The difficulty with this site was that it asked for two kinds of chemistry at once. The target was a WD-repeat domain-containing protein from Neoptera, and the patch in question was made mostly of strand edges and the loops between them. Part of it was greasy: F115, L127 and A129 on one side, W21, F23 and Y121 on the other. Running through it were acidic residues, E58, D61 and D65, along with serines and exposed backbone that offered hydrogen bonds. A binder had to cover the nonpolar parts without leaving the polar ones unsatisfied. Everything here was computed: the structures were predicted, and each verdict on binding was read from those predictions, with nothing measured at the bench.

The target sequence was: MCLCLIAQLRGHTAELSNCVWNFACELIATSSLDSTACIWDMRQLDKTLYHIKDHTDEVLDVAFDSTGKRLATASNDCTARVWDVYASADTTARLWLVESGLCSQILAGHEGEVFSSAFNYSGDIILTASKDNTCRLWR

The binder was an 89-residue helical minibinder, and the starting design read: SSARLAAEARATSMINQIIYPEAMELTKSDPELSRTAEDYDRRFQQLMARFQASKSEKEKRRLLRQMKAVKQEMNFFLFAAARAKAENQ

Modelled complex:
């Protein structure tokens, strides 16, 4: 059994800082030093499903919650942000991130770059860790 | 830079230090799942130790990527364990 290349995720203009699946393995999220993050649908790999451009400096980490409905991004701009991946009106429209992929929360307050973010397993708490030597919990 | 990589590794470790006790609590009633959670933390700690011992910036970047991967794998393991537990109730 041999591994073969099946696709390339093209669109970032600088190094990737992270690349992760959602739990259902239907979506991929990428974070990049080009100050953007992208969400890719495994069924339409020739272009991005959603391109997150709101951060003002390098995006250093990206993570899905357990449901795949929320994404967290962490940035050199000293913020983390939470994004609704399935904020659309019905369960048949996996493209609804594009129509409603608004940042649902800006996690500001860190006094240095945010290097890492995660959801706890239940998804009710967001963890952010920063150059300011703190890990902060957000609800 | 080397200072930035060290700060990234510390930040990643801070998150692991919060997630791992949650993993142990979730899996406490199943010894095999508890061992799996312990193995993820052991792998993470071994990678951190190698990161701290390395003098190569290239090797440090590689180890940091591996630490982030272990963090994600443990979270997915916990997501699966939590879902299975809910379905058996």
């Amino acid at each position: 059994m041999c591994l073969c290349l099946i696709a390339q995720l093209r669109g970032h203009t600088a190094e990737l800082s992270n690349c992760v699946w959602n739990f259902a393995c239907e979506l991929i999220a990428t974070s990049s030093l080009d100050s953007t993050a992208c969400i890719w649908d495994m069924r339409q790999l020739d272009k991005t499903l959603y391109h997150i451009k709101d951060h003002t400096d390098e995006v250093l980490d990206v993570a899905f919650d357990s449901t795949g409905k929320r994404l967290a991004t962490a940035s050199n701009d000293c913020t983390a942000r939470v994004w609704d991946v399935y904020a659309s009106a019905d369960t048949t429209a996996r493209l609804w991130l594009v129509e409603s992929g608004l940042c649902s929360q800006i996690l500001a307050g860190h006094e240095g770059e945010v290097f890492s973010s995660a959801f706890n397993y239940s998804g009710d708490i967001i963890l952010t860790a920063s150059k300011d030597n703190t890990c902060r919990l957000w609800r | 830079s080397s200072a930035r990589l060290a700060a990234e590794a510390r930040a990643t470790s801070m998150i692991n230090q919060i997630i791992y006790p949650e993993a142990m609590e979730l899996t406490k009633s199943d010894p095999e799942l508890s061992r799996t959670a312990e193995d993820y933390d052991r792998r993470f700690q071994q990678l951190m130790a190698r990161f701290q011992a390395s003098k190569s910036e290239k090797e440090k970047r590689r180890l940091l990527r591996q630490m982030k991967a272990v963090k994600q794998e443990m979270n997915f393991f916990l997501f699966a364990a939590a879902r299975a537990k809910a379905e058996n109730q």

Two of its helices did the work. From helix 1, R4 paired with E58, while A7, E8, A11, M14, I15 and I18 lay along the F115, L127 and A129 side. From helix 3, K71 formed a salt bridge with D61 and hydrogen bonds to S116 and the backbone of S117, and F76 and F79 covered the region around F23. That was the first baseline. Each mutant carried two substitutions, so the pair was judged together.

The first mutant was A11I with F79V. The A11I/F79V variant was predicted to bind the target much worse, so the baseline stood. In the baseline, A11 sat against the target's F115 and A129, and F79 touched F23, D65, S66 and Y121. The mutant's predicted placement was too uncertain to read new contacts from. One plausible inference was that valine was too small to replace the phenylalanine, but the extra bulk at position 11 could have mattered as well.

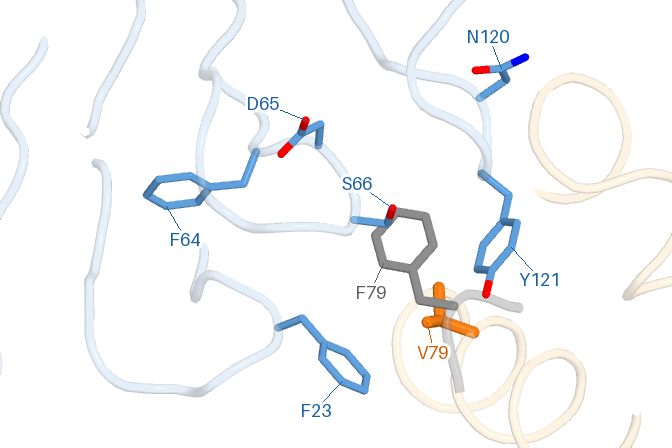
Close-up of F79V, with the old side chain in gray, the new one in orange and target residues F23, F64, D65, S66, N120 and Y121 in blue. These views use one predicted model apiece and draw its polar contacts as dashes; the description keeps to bonds found in a majority of the models.

Next came T12V on helix 1 and N75Q on helix 3. What happened to predicted binding with T12V/N75Q was that it went up, and both substitutions entered the baseline. V12 kept only the slight contact with S116 that T12 had made. At position 75, asparagine had merely grazed A118 and F119, whereas glutamine hydrogen-bonded to the backbone of F119. The longer amide probably helped by reaching that backbone, though the pair was never split.

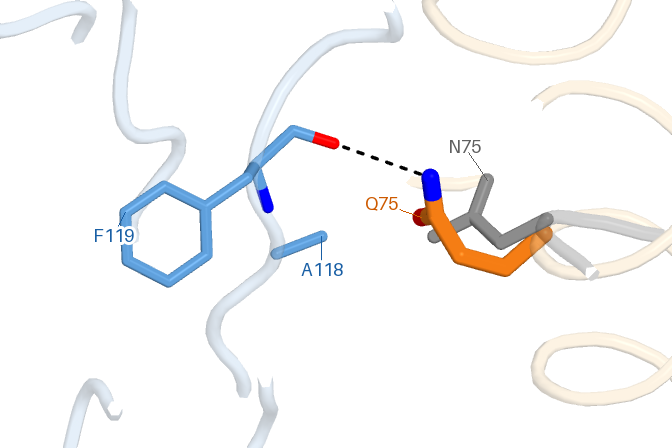
Close-up of N75Q beside target residues A118 and F119.

The following mutant combined K71Y and R83M, both on helix 3. Grafting K71Y/R83M onto the baseline was predicted to loosen its grip on the target, and neither was kept. K71 had held D61 by a salt bridge and bonded to S116 and the backbone of S117. Y71 kept the S116 bond and gained contact with A118, but lost the other two. M83 also gave up R83's contact with F23. A neutral tyrosine could not answer the charge on D61, which likely hurt.

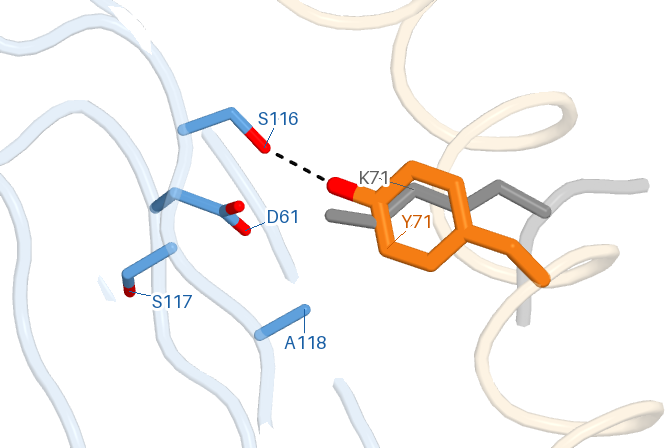
Close-up of K71Y beside target residues D61, S116, S117 and A118.

Then R10H on helix 1 was paired with A80Q on helix 3. Here was the call for R10H/A80Q: predicted binding was flat, and the baseline stayed put. H10 grazed N133 just as R10 had, and Q80 rested on F23 as A80 had. With both local contacts preserved, little change was a reasonable result.

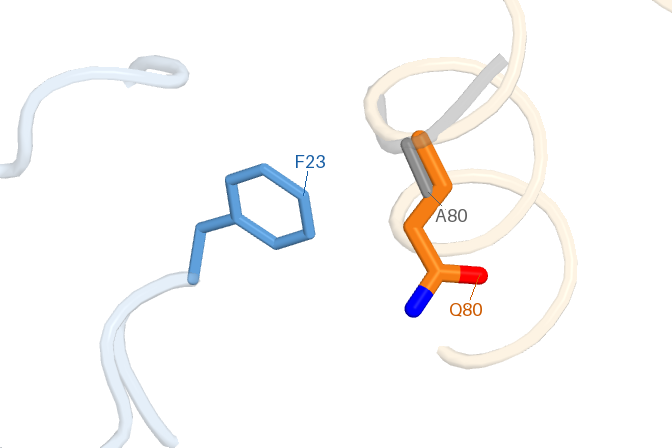
Close-up of A80Q beside target residue F23.

Position 75 came up again in Q75M, alongside R83W. The Q75M/R83W variant was predicted to bind the target worse, and it was set aside. Q75 had bonded to the backbone of F119; M75 made only loose contact with F119, N120 and Y121. W83 lost the F23 contact that R83 had made, and K71 no longer bonded to the backbone of S117. Methionine's side chain cannot form the amide's hydrogen bond, a likely part of the cost, though the tryptophan shared in the result.

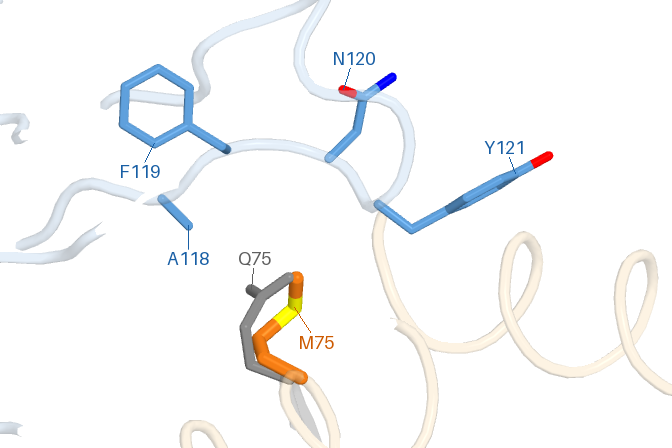
Close-up of Q75M beside target residues A118, F119, N120 and Y121.

On helix 1, the next mutant joined E8I to I15Q. What happened to predicted binding with E8I/I15Q was that it went down sharply, so both were dropped. I8 still touched F115. Q15 gained hydrogen bonds to S116 and to the backbone of S116 and L127, but gave up I15's nonpolar contact with L127 and its contact with T128. Elsewhere, K71 lost its salt bridge with D61. Putting a polar amide into a largely nonpolar spot may have cost more than the new bonds returned.

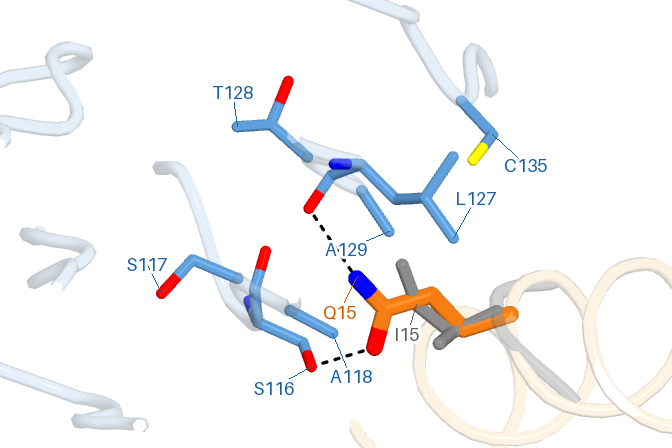
Close-up of I15Q beside target residues S116, S117, A118, L127, T128, A129 and C135.

F76M and A80V, one helical turn apart on helix 3, came next. Grafting F76M/A80V onto the baseline was predicted to weaken its hold on the target, and the baseline did not change. F76 had covered W21, N22 and F23; M76 reached only F23. V80 stayed against F23, as A80 had. The lost aromatic coverage may have contributed, but the pair left the share of each substitution open.

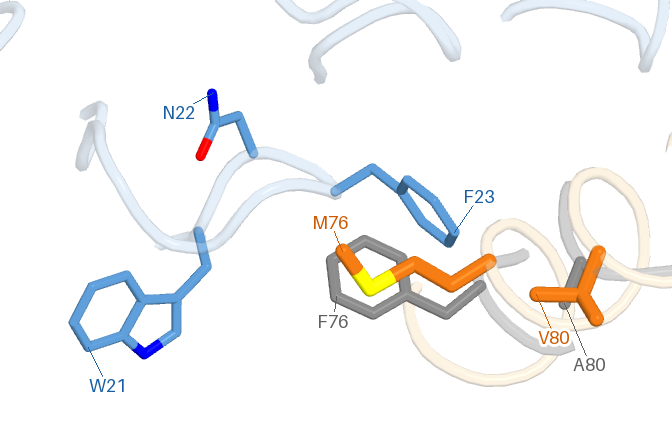
Close-up of F76M and A80V beside target residues W21, N22 and F23.

A subtler swap followed, K71R, together with A7I on helix 1. Here was the call for A7I/K71R: predicted binding was down, and K71 and A7 remained. I7 kept F115 and added K131. R71 kept the charge, the D61 salt bridge and the S116 bond, but not the bond to the backbone of S117. So positive charge alone did not preserve the full set of contacts, and that loss was one possible reason for the decline.

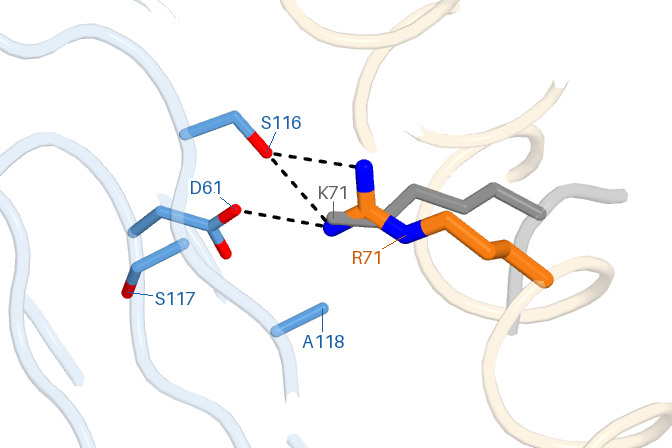
Close-up of K71R beside target residues D61, S116, S117 and A118.

Now F76E was tried with L78R. The F76E/L78R variant was predicted to bind about as well as the baseline, no gain and no loss, so it was not carried forward. E76 all but abandoned the W21, N22 and F23 surface, and Q75 lost its bond to the backbone of F119. In compensation, R78 bonded to that same backbone, and E22 on the binder picked up N120 and the backbone of Y121. The new polar contacts may have balanced the lost aromatic ones. It was also a caution against calling F76 indispensable.

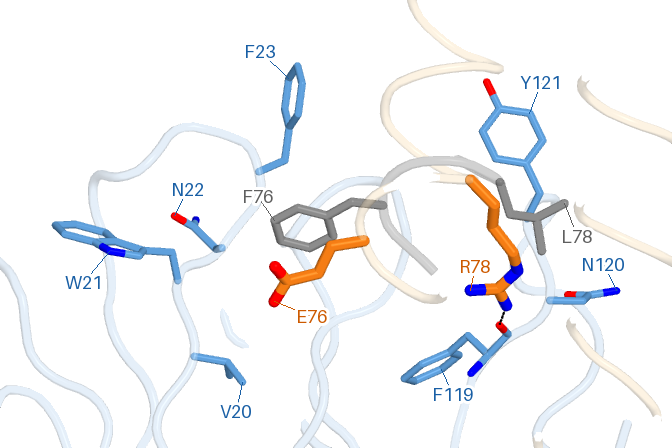
Close-up of F76E and L78R beside target residues V20, W21, N22, F23, F119, N120 and Y121.

Position 15 returned as I15V, paired with L33K on helix 2. What happened to predicted binding with I15V/L33K was that it went up, and both joined the baseline. The contacts did not explain why. V15 kept S116 but lost I15's contacts with L127, T128 and A129, and position 33 touched nothing on the target in either form. All that could be said was that a smaller nonpolar side chain at 15 was compatible with a better prediction.

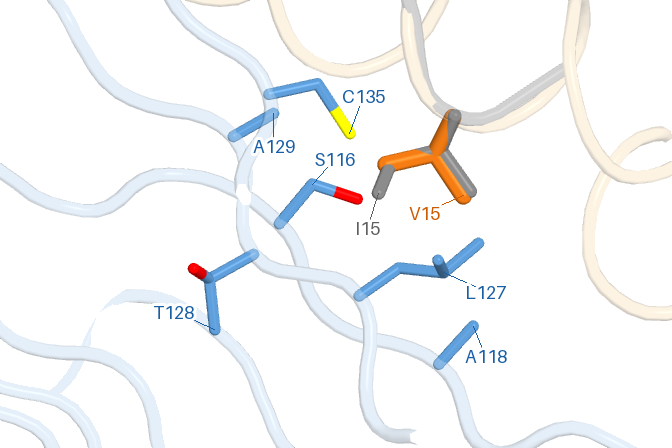
Close-up of I15V beside target residues S116, A118, L127, T128, A129 and C135.

The next pair was M14N on helix 1 and F76M on helix 3. Grafting M14N/F76M onto the baseline was predicted to make it a poorer binder, and neither was kept. M14 had lain against A129, N133, T134 and C135; N14 had no steady contact with the target. M76 again kept F23 and lost W21 and N22. A short polar asparagine was a poor substitute for methionine's long nonpolar chain, which probably contributed.

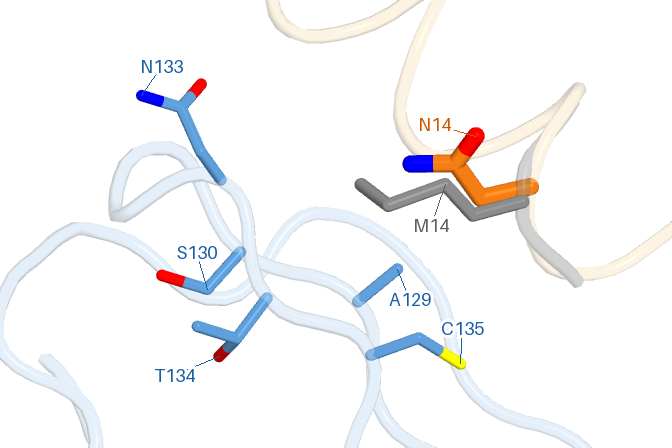
Close-up of M14N beside target residues A129, S130, N133, T134 and C135.

Y40I on helix 2 then went in with A86E near the end of helix 3. Here was the call for Y40I/A86E: predicted binding was up, and both substitutions were carried forward. Position 40 touched nothing on the target before or after. A86 had also been idle, while E86 hydrogen-bonded to Y121 and rested against it. A longer polar side chain meeting the tyrosine was the likeliest visible source of the gain, although Y40I could not be excluded.

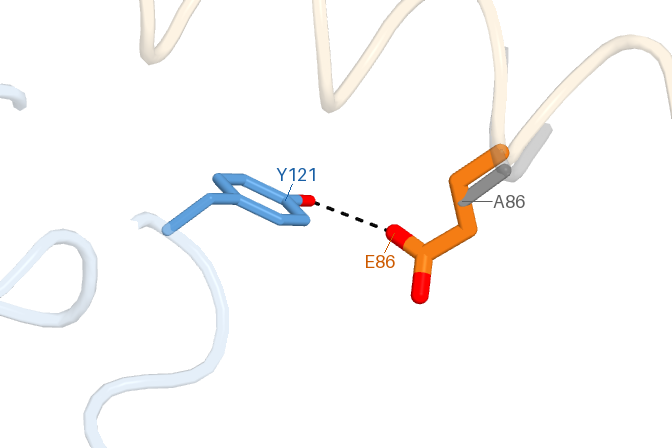
Close-up of A86E beside target residue Y121.

S2I, near the start of helix 1, was combined with F77H on helix 3. The S2I/F77H variant was predicted to do neither better nor worse, and the baseline stayed. Neither position had a steady target contact in either form, which fitted the flat result.

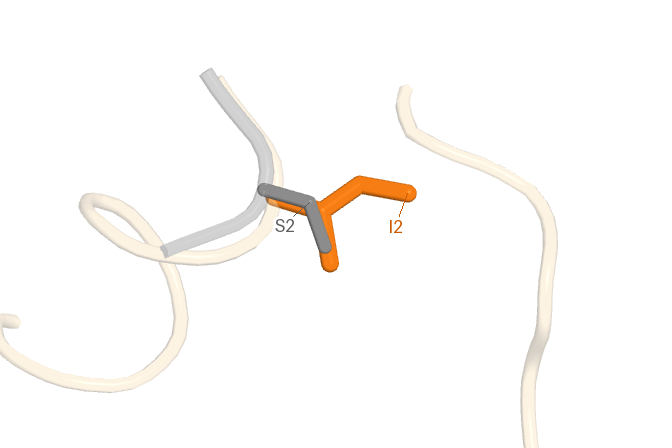
Close-up of S2I, with no target residue close enough to be drawn.

Back at the F23 region, the mutant was F79L with A80S. What happened to predicted binding with F79L/A80S was that it fell a long way, so F79 and A80 stayed. L79 still touched F23, S66 and Y121, losing only D65, and S80 remained against F23. But R83 lost Y121, and E86 lost both its bond to Y121 and its contact there. Leucine lacks phenylalanine's aromatic ring, which may have mattered beside F23 and Y121, but the small local change did not fully account for so large a drop.

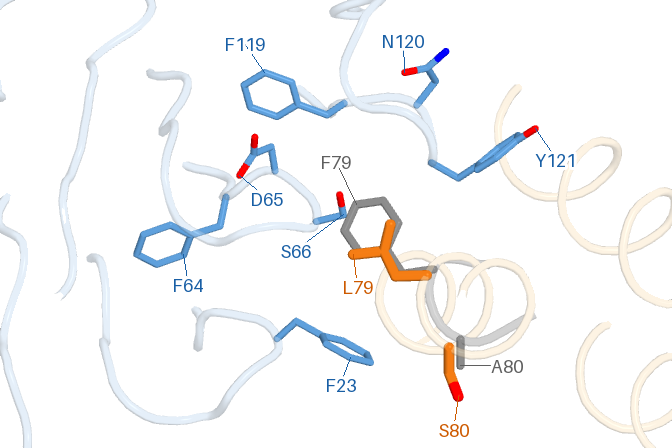
Close-up of F79L and A80S beside target residues F23, F64, D65, S66, F119, N120 and Y121.

M14A was paired with Q75N. Grafting M14A/Q75N onto the baseline was predicted to loosen its grip on the target badly, and both were rejected. A14 had no steady contact where M14 had covered A129, N133, T134 and C135. N75 merely brushed F119, without the bond Q75 made to its backbone. Both side chains were shorter than those they replaced, so lost reach was the likely common thread.

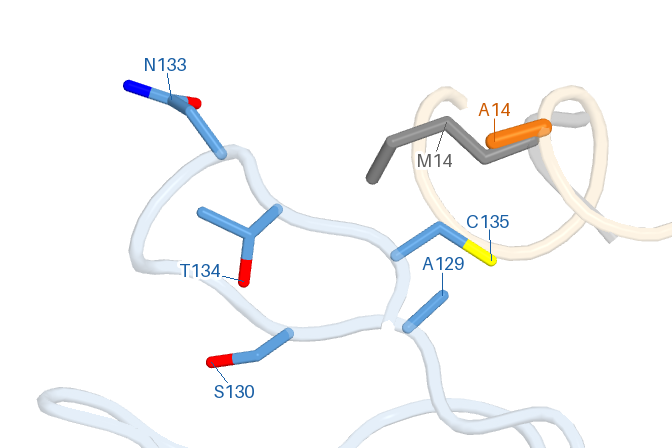
Close-up of M14A beside target residues A129, S130, N133, T134 and C135.

The mutant after that held R61K and E86Y, both on helix 3. Here was the call for R61K/E86Y: predicted binding was flat, and the baseline was left alone. Position 61 touched nothing on the target either way. Y86 lost the hydrogen bond to Y121 but stayed against it, so aromatic contact may have made up for the missing bond.

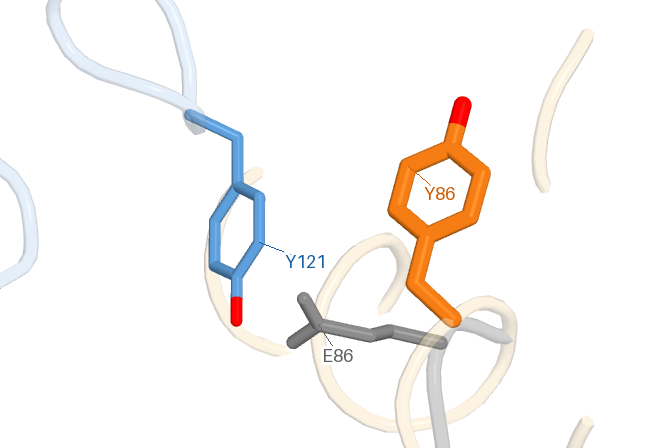
Close-up of E86Y beside target residue Y121.

M14I and E86Q followed. The M14I/E86Q variant was predicted to bind the target worse, and it went no further. I14 kept C135 but lost A129, N133 and T134. Q86 kept the hydrogen bond to Y121 without the broader contact. Isoleucine is nonpolar like methionine but shorter, so reduced reach was again a reasonable inference.

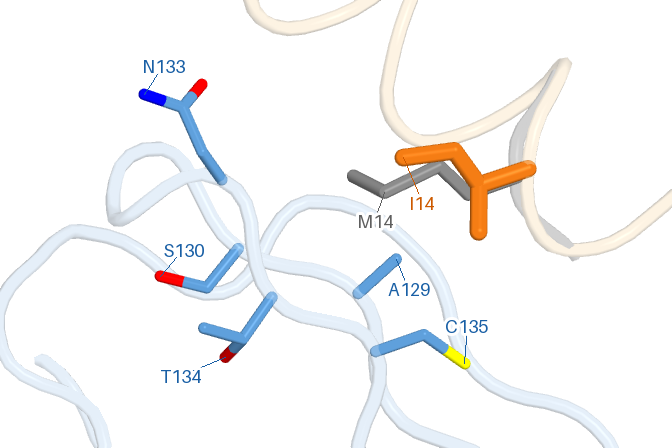
Close-up of M14I beside target residues A129, S130, N133, T134 and C135.

I18D on helix 1 was tested with Q75E on helix 3. What happened to predicted binding with I18D/Q75E was that it dropped steeply, and the baseline held. I18 had touched L127 and C135; D18 kept only L127. E75 lost the bond to the backbone of F119 and made just slight contact with S117 and A118. A charged aspartate sits poorly against nonpolar L127, a likely part of the penalty.

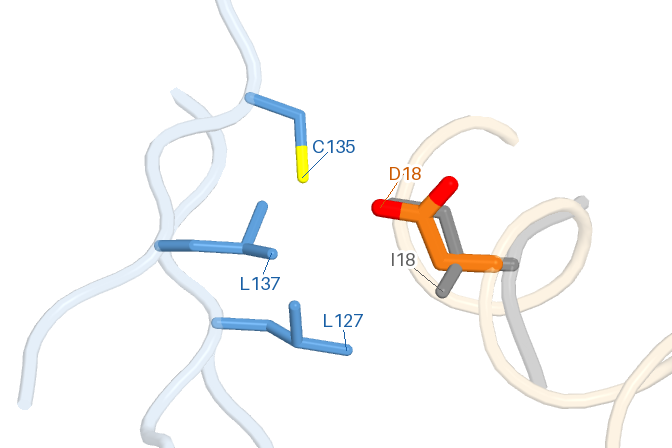
Close-up of I18D beside target residues L127, C135 and L137.

That closed the series. The overall best was the baseline carrying T12V, N75Q, I15V, L33K, Y40I and A86E, predicted to bind far better than the starting design: SSARLAAEARAVSMVNQIIYPEAMELTKSDPEKSRTAEDIDRRFQQLMARFQASKSEKEKRRLLRQMKAVKQEMQFFLFAAARAKEENQ

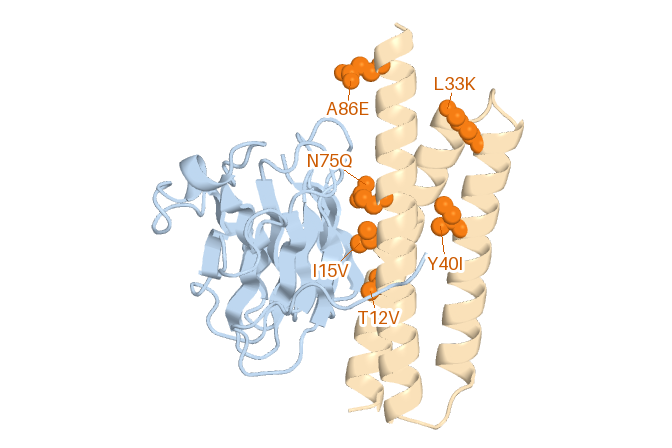
The whole final complex, with the target pale blue, the binder pale orange and the side chains that differ from the start shown as orange spheres.

So what did this target want from a binder? On helix 1, the predictions favored nonpolar side chains against the F115, L127 and A129 side. Position 14 looked best with methionine's length: asparagine, alanine and isoleucine all appeared in losing pairs. Position 15 accepted valine in a winning pair, while glutamine sat in a badly losing one. At 18, isoleucine was the safer choice over aspartate.

On helix 3, lysine at 71 was favored for joining D61, S116 and the backbone of S117 at once; tyrosine and arginine each kept only part of that. Glutamine at 75 was favored for its bond to the backbone of F119, and methionine, asparagine and glutamate all lost that bond in losing pairs. Phenylalanine at 79 was worth keeping, since valine and leucine both came with large predicted losses. Position 76 was less settled: methionine appeared in two losing pairs, yet glutamate came out even when new polar contacts arrived with it. At 86, a side chain able to engage Y121 seemed useful, with glutamate in a winning pair and tyrosine holding level.

The things to avoid were shortening the side chains that reach, putting polar or charged groups against the nonpolar patch, and trading away the lysine at D61. Because every mutant changed two positions, these remain predicted preferences, each worth testing one substitution at a time.